The target is a DUF2867 domain-containing protein from Actinomycetes.

Target sequence: MEGGYDYADAFEVEVAESDSRVAEQFMRDALERSAPALRSLVLLVHRHVLRFRLGPLAAPDHVLGWRILTSEPDVVQLEAQGPIGRGVLVLRRVTPARGVLSTFVFFRHPVAPVIWTIVGPAHRRVAPYLMERTVSR

Starting minibinder: SELEIEEELKKKGKYYYSVDNPKEKKIYEKVYDKLAKAYNKSTDKEEKEELQELMEMVLIFLVIFDNFEKIVSQ

Predicted starting complex, target first:
């Protein structure tokens, strides 16, 4: 198997060319300004199922408790980690009209493959929803 | 390289477009069945408890999946 990840996916979203938000602000809007019930559920899954040790929810160097690794106008990289795994989220604006959200997961425990099989379908439904809602609002 | 990763994800069916709406509920049935079989074969009490917790987690995620539209409306 190639690559340094154990699981990965990507989601391509159309972005209005008039949307002037830098990548960090786009991602912050998507994750932190989502519907309250969904945001609470996402936090519950991150903390208690994925066992991520999230940082502060209101800190400028974090997005929904994920640490900002890199922030450039067209690229933001977020990291969360804990005893069973490490997650990296990357949002890139690859053209003025196209964004790509990539997810990379690195397993740290034998249970991690099972956990990610259970979380995966929910992640693949929620992540596109958050991106599409942020574009339409 | 990012192009190699994107090509790999396309081969695996893990690269989605904005119009995609993957319906992967069957994964939960398959995972539940595998966990139940492991549970039934196990003779270790701690292993059986861990497997039961994972099986309960699958059921919770099924409820979340079946109720997604209600959850996002709140």
């Amino acid at each position: 198997m190639e690559g340094g990840y154990d699981y990965a996916d990507a989601f391509e979203v159309e972005v209005a060319e008039s949307d002037s938000r830098v990548a960090e602000q786009f991602m912050r809007d998507a994750l932190e300004r989502s519907a309250p019930a969904l945001r609470s559920l996402v936090l519950l899954v991150h903390r208690h199922v994925l066992r991520f040790r999230l940082g502060p929810l209101a800190a400028p160097d974090h997005v929904l408790g994920w640490r900002i690794l890199t922030s450039e106008p067209d690229v933001v990289q977020l990291e969360a980690q804990g005893p069973i795994g490490r997650g990296v989220l990357v949002l890139r604006r690859v053209t003025p009209a196209r964004g790509v959200l990539s997810t990379f997961v690195f397993f740290r425990h034998p249970v991690a493959p099972v956990i990610w099989t259970i979380v995966g379908p929910a992640h693949r439904r929620v992540a596109p929803y958050l991106m599409e809602r942020t574009v339409s609002r | 390289s990012e192009l190699e990763i994107e090509e790999e994800l396309k081969k695996k069916g893990k690269y989605y477009y904005s119009v995609d709406n993957p319906k992967e509920k069957k994964i939960y049935e398959k995972v539940y069945d595998k966990l139940a079989k492991a549970y039934n074969k196990s003779t270790d009490k701690e292993e059986k408890e861990e497997l039961q917790e994972l099986m309960e987690m699958v059921l919770i995620f099924l409820v979340i999946f079946d109720n997604f539209e209600k959850i996002v409306s709140q």

All structures and outcomes described here are model predictions, and none has been checked by experiment.

## Candidate 1: Ser18Leu/Phe61Val

The binder's loop residue Ser18 forms a backbone hydrogen bond with the target's Glu12. Phe61, in the binder's third helix, rests against the target's Val45, Val49, Ile118, Val119 and Ala122. With both replaced, predicted affinity falls sharply, and no reliable binding position emerges. Valine probably leaves that hydrophobic patch underfilled, though either substitution could be responsible.

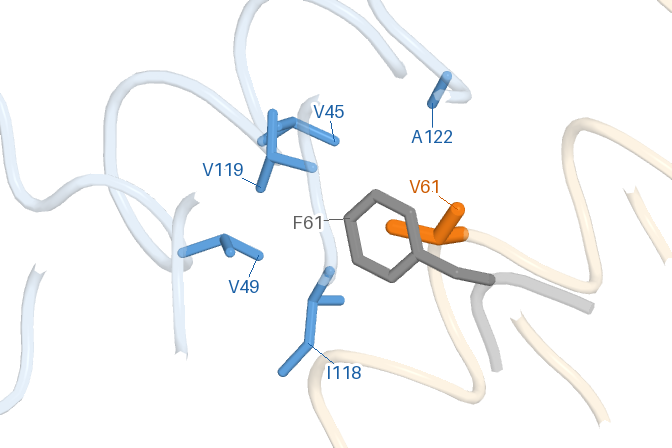
Phe61Val beside target Val45, Val49, Ile118, Val119 and Ala122, with the old side chain gray, the new one orange and target residues blue. In every panel, a dashed line is a polar contact in that particular model; a bond that most other predictions lack is treated as absent in the text.

## Candidate 2: Met57Leu

Met57, also in the third helix, touches the target's Val49, Ile115 and Ile118. The modelled interaction is essentially unchanged. Leucine gives up Ile115 but keeps the others, so a shorter hydrophobic side chain seems sufficient. The starting sequence remains the working design.

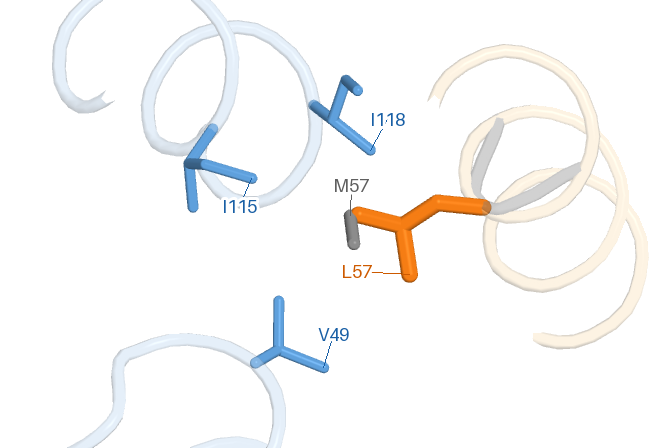
Met57Leu with target Val49, Ile115 and Ile118.

## Candidate 3: Glu2Phe/Lys14Gln/Tyr17Ser

Glu2, in the binder's first helix, makes a salt bridge with the target's Arg92. In the loop, Lys14 contacts target Asp9 and Ala10 but sits near the like-charged Arg124, while Tyr17 lies against target Glu12. The candidate scores about level with the working design and is not kept. Phe2 meets target Met1 and Arg92, Gln14 hydrogen-bonds to target Tyr7, and Ser17 makes only glancing contact. Gains and losses may be cancelling.

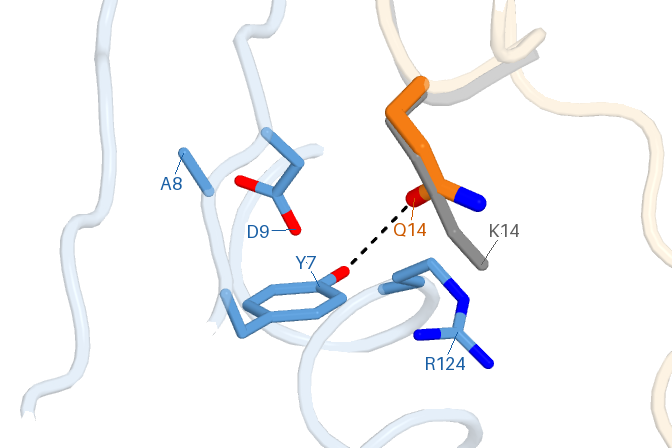
Lys14Gln with target Tyr7, Ala8, Asp9 and Arg124.

## Candidate 4: Val58Ile

Val58, in the third helix, sits against the target's Ile118. With isoleucine here, the modelled interaction gets weaker. The partner is still Ile118, so the contacts offer no explanation, although space may be too tight for an extra carbon.

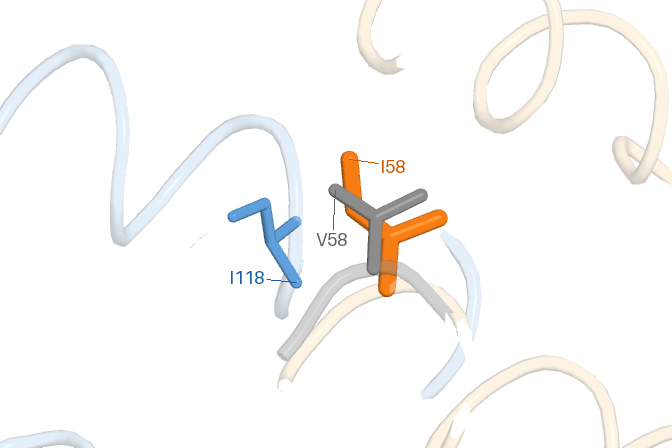
Val58Ile next to target Ile118.

## Candidate 5: Val58Lys

The same valine facing target Ile118 now becomes lysine. Predicted affinity decreases steeply, and the complex has no dependable predicted arrangement. A long, charged side chain probably fits poorly against this nonpolar surface.

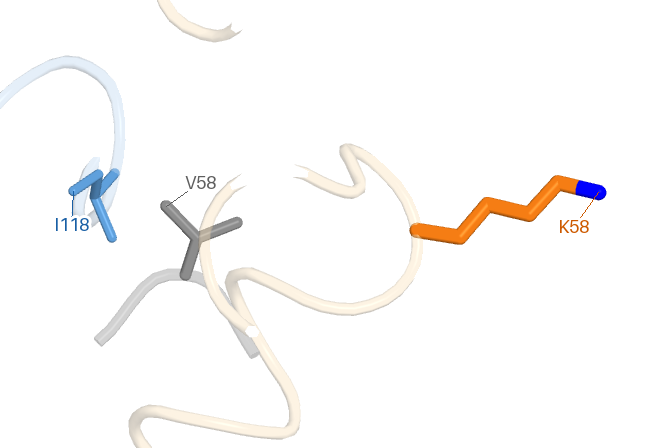
Val58Lys, laid onto the earlier design's pose, next to target Ile118.

## Candidate 6: Tyr15Val/Tyr17Ser/Phe68His

The loop's Tyr15 touches target Ala10 and hydrogen-bonds to target Glu12, which Tyr17 also contacts. Phe68, in the third helix, lies against the target's Arg125, Val126 and Tyr129. The modelled interface deteriorates badly, leaving the binder's placement uncertain. Tyr17Ser was part of a neutral combination earlier, so suspicion falls more on the other two substitutions.

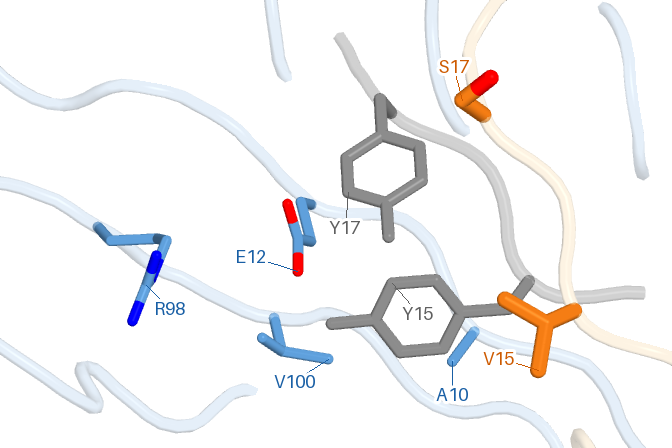
Tyr15Val and Tyr17Ser with target Ala10, Glu12, Arg98 and Val100.

## Candidate 7: Ser18Val

Ser18, whose backbone bonds to the target's Glu12, is now changed alone. The result scores far below the working design. Valine reaches target Val13, Pro128 and Glu132, but the backbone bond disappears. A branched, nonpolar side chain may distort the loop and suit the nearby glutamate poorly.

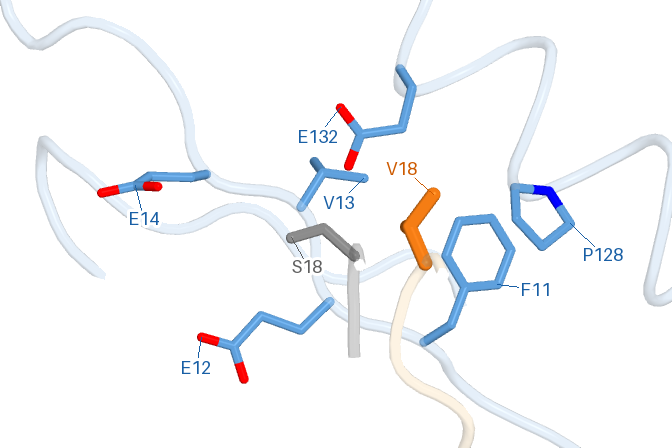
Ser18Val with target Phe11, Glu12, Val13, Glu14, Pro128 and Glu132.

## Candidate 8: Ile27Glu/Val31Leu/Val72Ile

In the binder's second helix, Ile27 touches target Pro121 and Val31 touches target Thr117. Val72, late in the third helix, meets target Tyr129. The modelled interaction gets much weaker. Glu27 gains a salt bridge to target Arg124, Leu31 adds target Ile118, and Ile72 keeps its partner. However, the binder's Ile27 and Phe65 contacts with Pro121 are both gone, and the additions apparently cannot make up for disturbed packing.

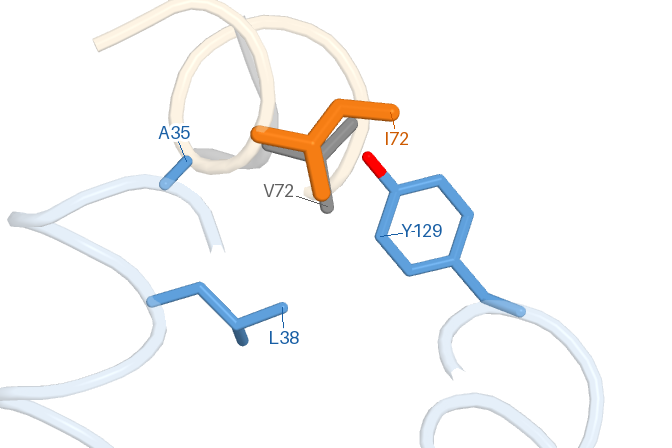
Val72Ile with target Ala35, Leu38 and Tyr129.

## Candidate 9: Glu2Phe/Tyr28Asn

Glu2 pairs with the target's Arg92. Tyr28, in the second helix, leans on target Ile118 and Pro121 and hydrogen-bonds to the Ile118 backbone. Predicted affinity rises substantially, and this becomes the working design.

Phe2 trades the salt bridge for packing against target Met1, Val90 and Arg92. Asn28 keeps the backbone bond and the Pro121 contact with much less bulk. Elsewhere, binder Leu54 reaches target Ile118 and binder Ser18 hydrogen-bonds to target Glu132. The smaller residue may let the helices settle differently, but this pair alone cannot apportion the credit.

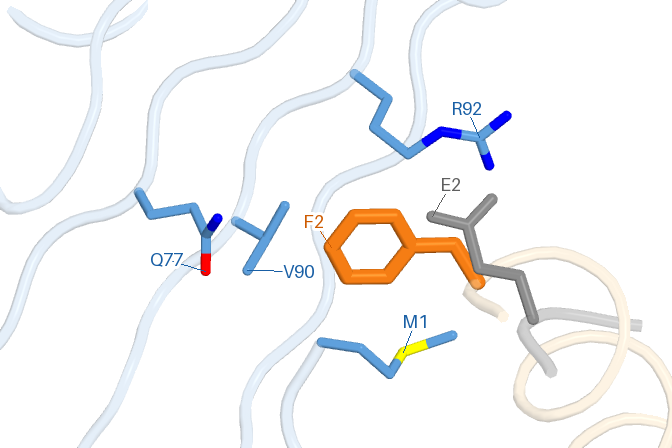
Glu2Phe with target Met1, Gln77, Val90 and Arg92.

## Candidate 10: Phe68Leu

In the new working design, Phe68 lies against the target's Arg125 and Tyr129. Leucine makes the modelled interface deteriorate markedly. It touches target Ala122 and Val126 instead, and binder Ser18 loses its hydrogen bonds. A flat aromatic ring probably suits the arginine and tyrosine in a way that hydrophobicity alone cannot match.

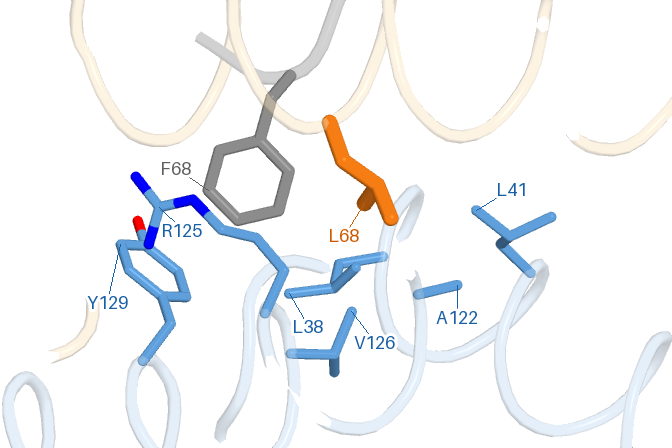
Phe68Leu with target Leu38, Leu41, Ala122, Arg125, Val126 and Tyr129.

## Candidate 11: Leu3Glu/Lys14Gln/Met57Leu

Leu3, in the first helix, only grazes the target's Arg92. Lys14 still lies by target Asp9, Ala10 and Arg124, and Met57 by target Val49, Ile115 and Ile118. This candidate scores above the working design, and all three substitutions are carried forward.

Glu3 forms a salt bridge with Arg92, restoring the kind of pairing given up at position 2. Gln14 removes a positive charge near Arg124 and bonds to target Tyr7, while Leu57 again drops Ile115. Binder Asp20 also pairs with target Arg125, and the Ser18 backbone bond proves dispensable. Since Met57Leu was neutral alone, better charge matching is a plausible explanation.

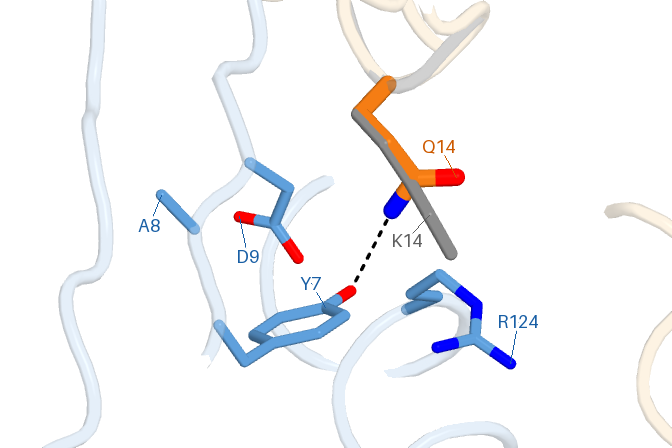
Lys14Gln among target Tyr7, Ala8, Asp9 and Arg124.

## Candidate 12: Phe2Met/Tyr16Glu/Ile71Ser

Phe2 covers the target's Met1, Val90 and Arg92. The loop's Tyr16 makes backbone bonds to target Ala10 and Glu12 and rests on target Phe11 and Arg124. Ile71, in the third helix, meets target Ala37, Leu38 and Leu41. Predicted affinity falls a long way. Met2 exchanges Val90 for target Phe104, Glu16 retains only the backbone bonds, and Ser71 has no stable partner. Lost packing at several sites is the likely cost.

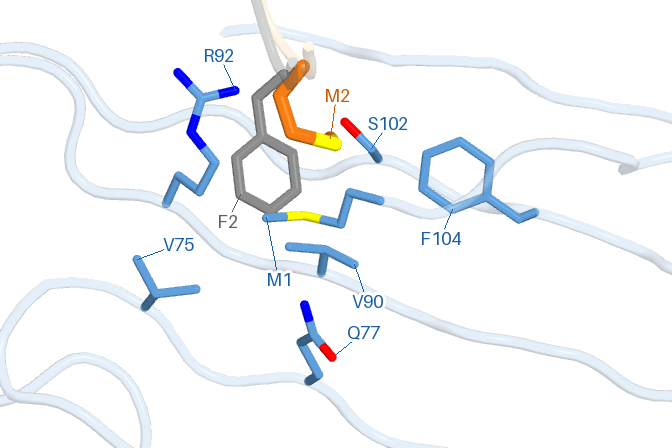
Phe2Met with target Met1, Val75, Gln77, Val90, Arg92, Ser102 and Phe104.

## Candidate 13: Asn28Trp

Asn28 bonds to the backbone of the target's Ile118 and touches target Pro121. With tryptophan, the modelled interaction gets far weaker. Both contacts survive and target Ala122 is added, but the salt bridges from binder Asp20 to target Arg125 and binder Glu24 to target Arg124 break. The large ring may displace the second helix, consistent with the gain when tyrosine gave way to asparagine.

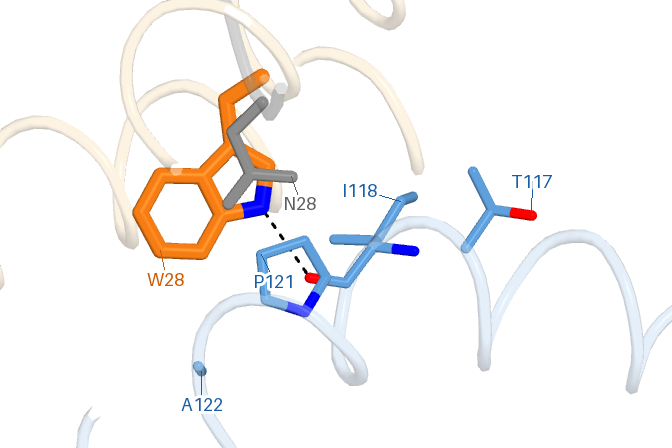
Asn28Trp with target Thr117, Ile118, Pro121 and Ala122.

## Candidate 14: Asn21Ala

Asn21, at the start of the second helix, just brushes the target's Arg125. Predicted affinity increases, and Ala21 joins the working design. Both Ala21 and binder Val19 now rest against Arg125, and binder Phe65 reaches target Ala122, although the Asp20 salt bridge is lost. Alanine is small and favors helices, which may allow a closer fit along the arginine's nonpolar stem.

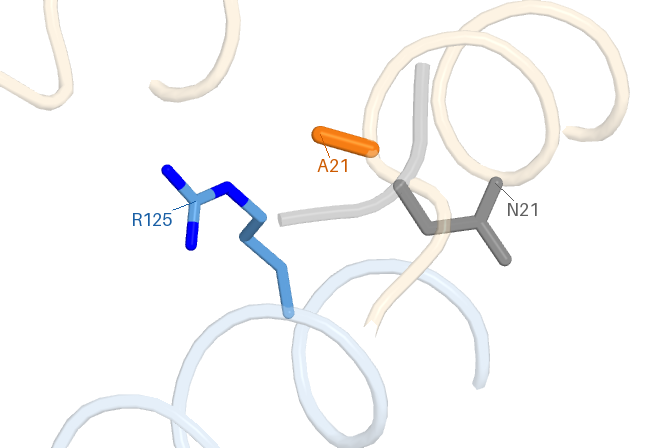
Asn21Ala next to target Arg125.

## Candidate 15: Phe2Val/Ile71Val

Phe2 now touches the target's Val90 and Arg92, while Ile71 spans target Ala37, Leu38 and Leu41. The pair scores below the working design. Val2 keeps only Arg92 and Val71 only Leu38. Both remain hydrophobic but seem too short to cover their patches.

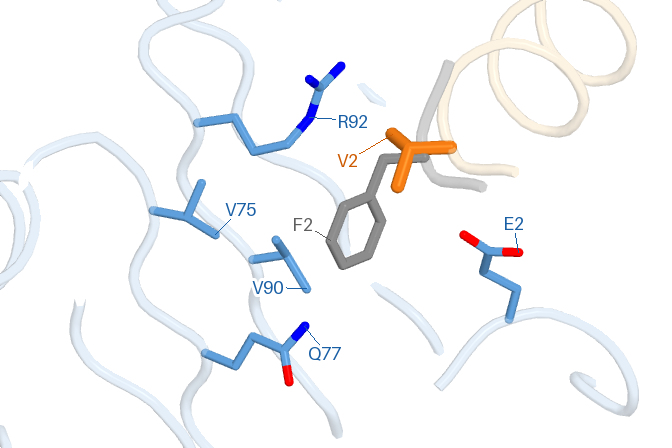
Phe2Val with target Glu2, Val75, Gln77, Val90 and Arg92.

## Candidate 16: Phe2Glu

Phe2, lying across target Val90 and Arg92, reverts to its original glutamate. Predicted affinity decreases greatly. The Arg92 salt bridge returns, but the Val90 contact goes, and binder Tyr15 and Val19 lose packing too. This single substitution shows that phenylalanine matters in the current design. With binder Glu3 and Glu6 already pairing with Arg92, another acid probably offers less than a ring.

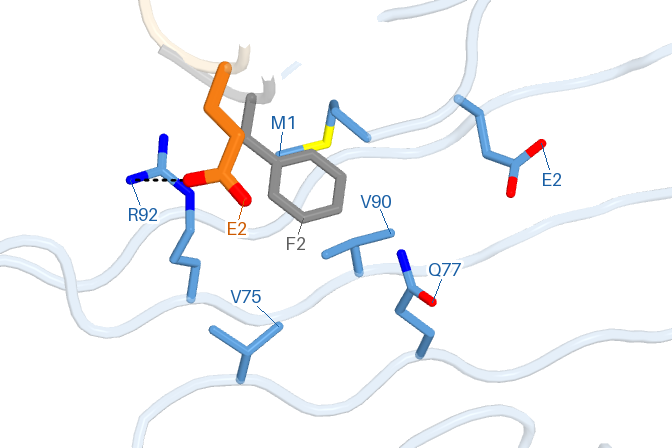
Phe2Glu with target Met1, Glu2, Val75, Gln77, Val90 and Arg92.

## Candidate 17: Tyr17His/Leu57Lys/Phe65Met

Tyr17 contacts the target's Glu12, and Leu57 its Val49 and Ile118. Phe65, in the third helix, sits against target Pro121, Ala122 and Arg125. The modelled interface deteriorates severely. His17 hardly reaches Glu12, Lys57 loses Val49, and Met65 loses Pro121. Putting a charge on the hydrophobic face is a likely problem, though all three may contribute.

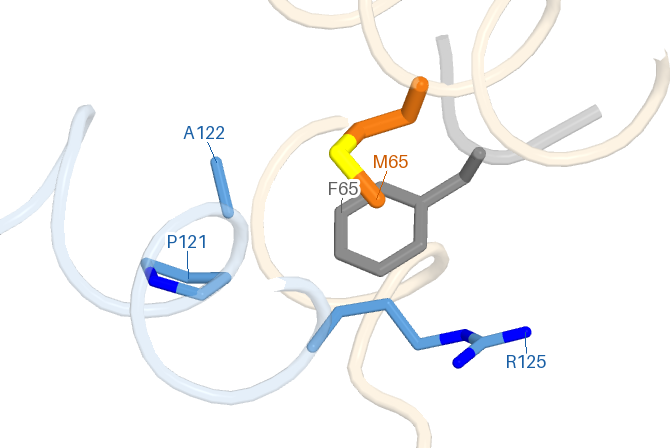
Phe65Met with target Pro121, Ala122 and Arg125.

## Candidate 18: Tyr17Asn/Val72Met

Tyr17 rests on target Glu12 and Val72 on target Tyr129. Together, the substitutions make the modelled interaction much weaker. Asn17 keeps only a faint contact. Met72 adds target Leu38 and a hydrogen bond from its backbone to Tyr129, but neighboring binder Ile71 loses target Ala37. Crowding at the helix end or reduced loop packing could be responsible.

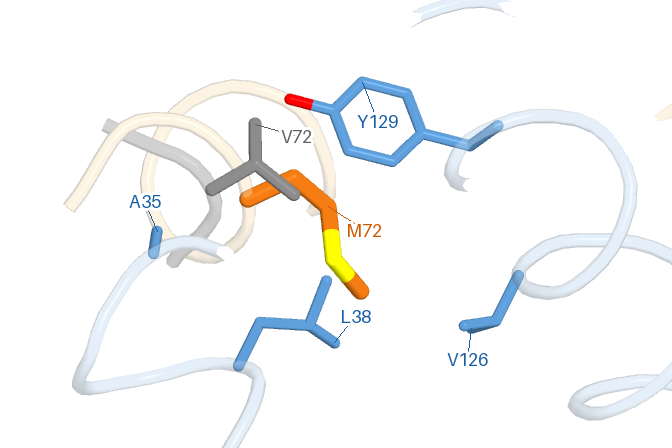
Val72Met with target Ala35, Leu38, Val126 and Tyr129.

## Candidate 19: Val58Phe/Phe61Met/Gln74Tyr

Val58 touches the target's Ile118, and Phe61 its Val45, Ile118, Val119 and Ala122. The binder's last residue, Gln74, skims target Ala35, Pro36 and Ala37. This candidate scores far below the working design. Phe58 gains no partner, Met61 loses Val45 and Ala122, and Tyr74 remains peripheral. Moving the ring from position 61 to 58 may underfill one site while crowding the other.

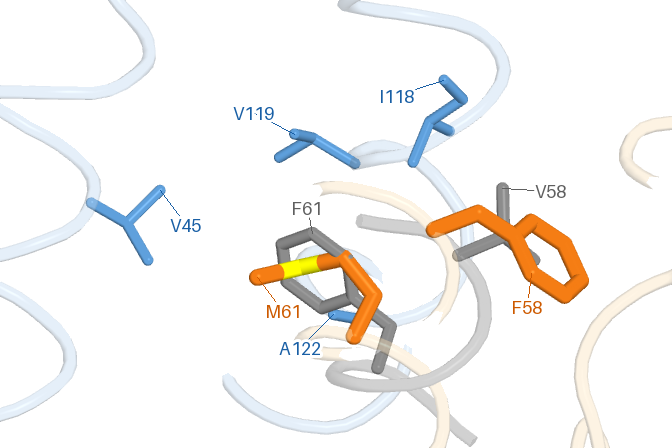
Phe61Met and Val58Phe with target Val45, Ile118, Val119 and Ala122.

## The resulting design

The best design overall is candidate 14, which carries Glu2Phe/Leu3Glu/Lys14Gln/Asn21Ala/Tyr28Asn/Met57Leu. Its predicted affinity is far above that of the start, and its interface is modelled with confidence.

Final sequence: SFEEIEEELKKKGQYYYSVDAPKEKKINEKVYDKLAKAYNKSTDKEEKEELQELMELVLIFLVIFDNFEKIVSQ

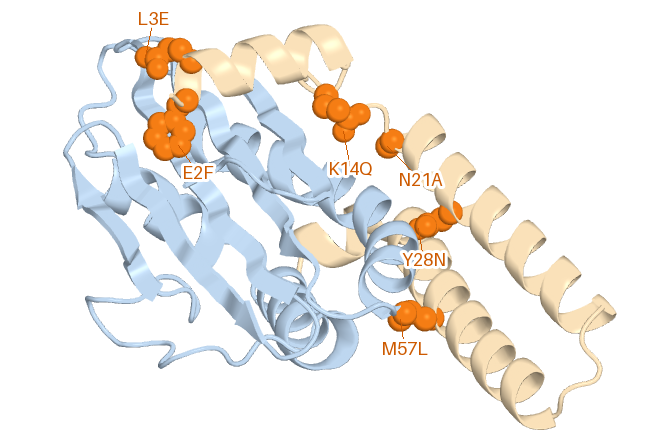
The final complex, with the target pale blue, the binder pale orange and side chains that differ from the start as orange spheres.

## What this target wants

Against the target's strands, the predictions favor an aromatic ring at binder position 2, covering Val90 and Arg92, with acids at binder positions 3 and 6 pairing with that arginine. The binder's loop runs along target Ala10 and Glu12 through backbone hydrogen bonds. The best design keeps its tyrosines at 15 to 17 and a neutral Gln14, though none was tested alone.

Against the target's helices, the predictions favor compact residues in the binder's second helix: Ala21 beside target Arg125, and Asn28 bonding to the target's Ile118 backbone. Binder Glu24 supplies a salt bridge to target Arg124. The third helix carries the hydrophobic face, with leucine or methionine at 57, valine at 58, phenylalanines at 61, 65 and 68, and isoleucine at 71. Single substitutions support Val58 and Phe68 most directly.

The predictions argue against charge on that face, extra bulk at binder positions 28 and 58, valine at 18, and smaller replacements for the rings at 2 and 68. A new salt bridge or contact is generally not worth the loss of well-fitted packing.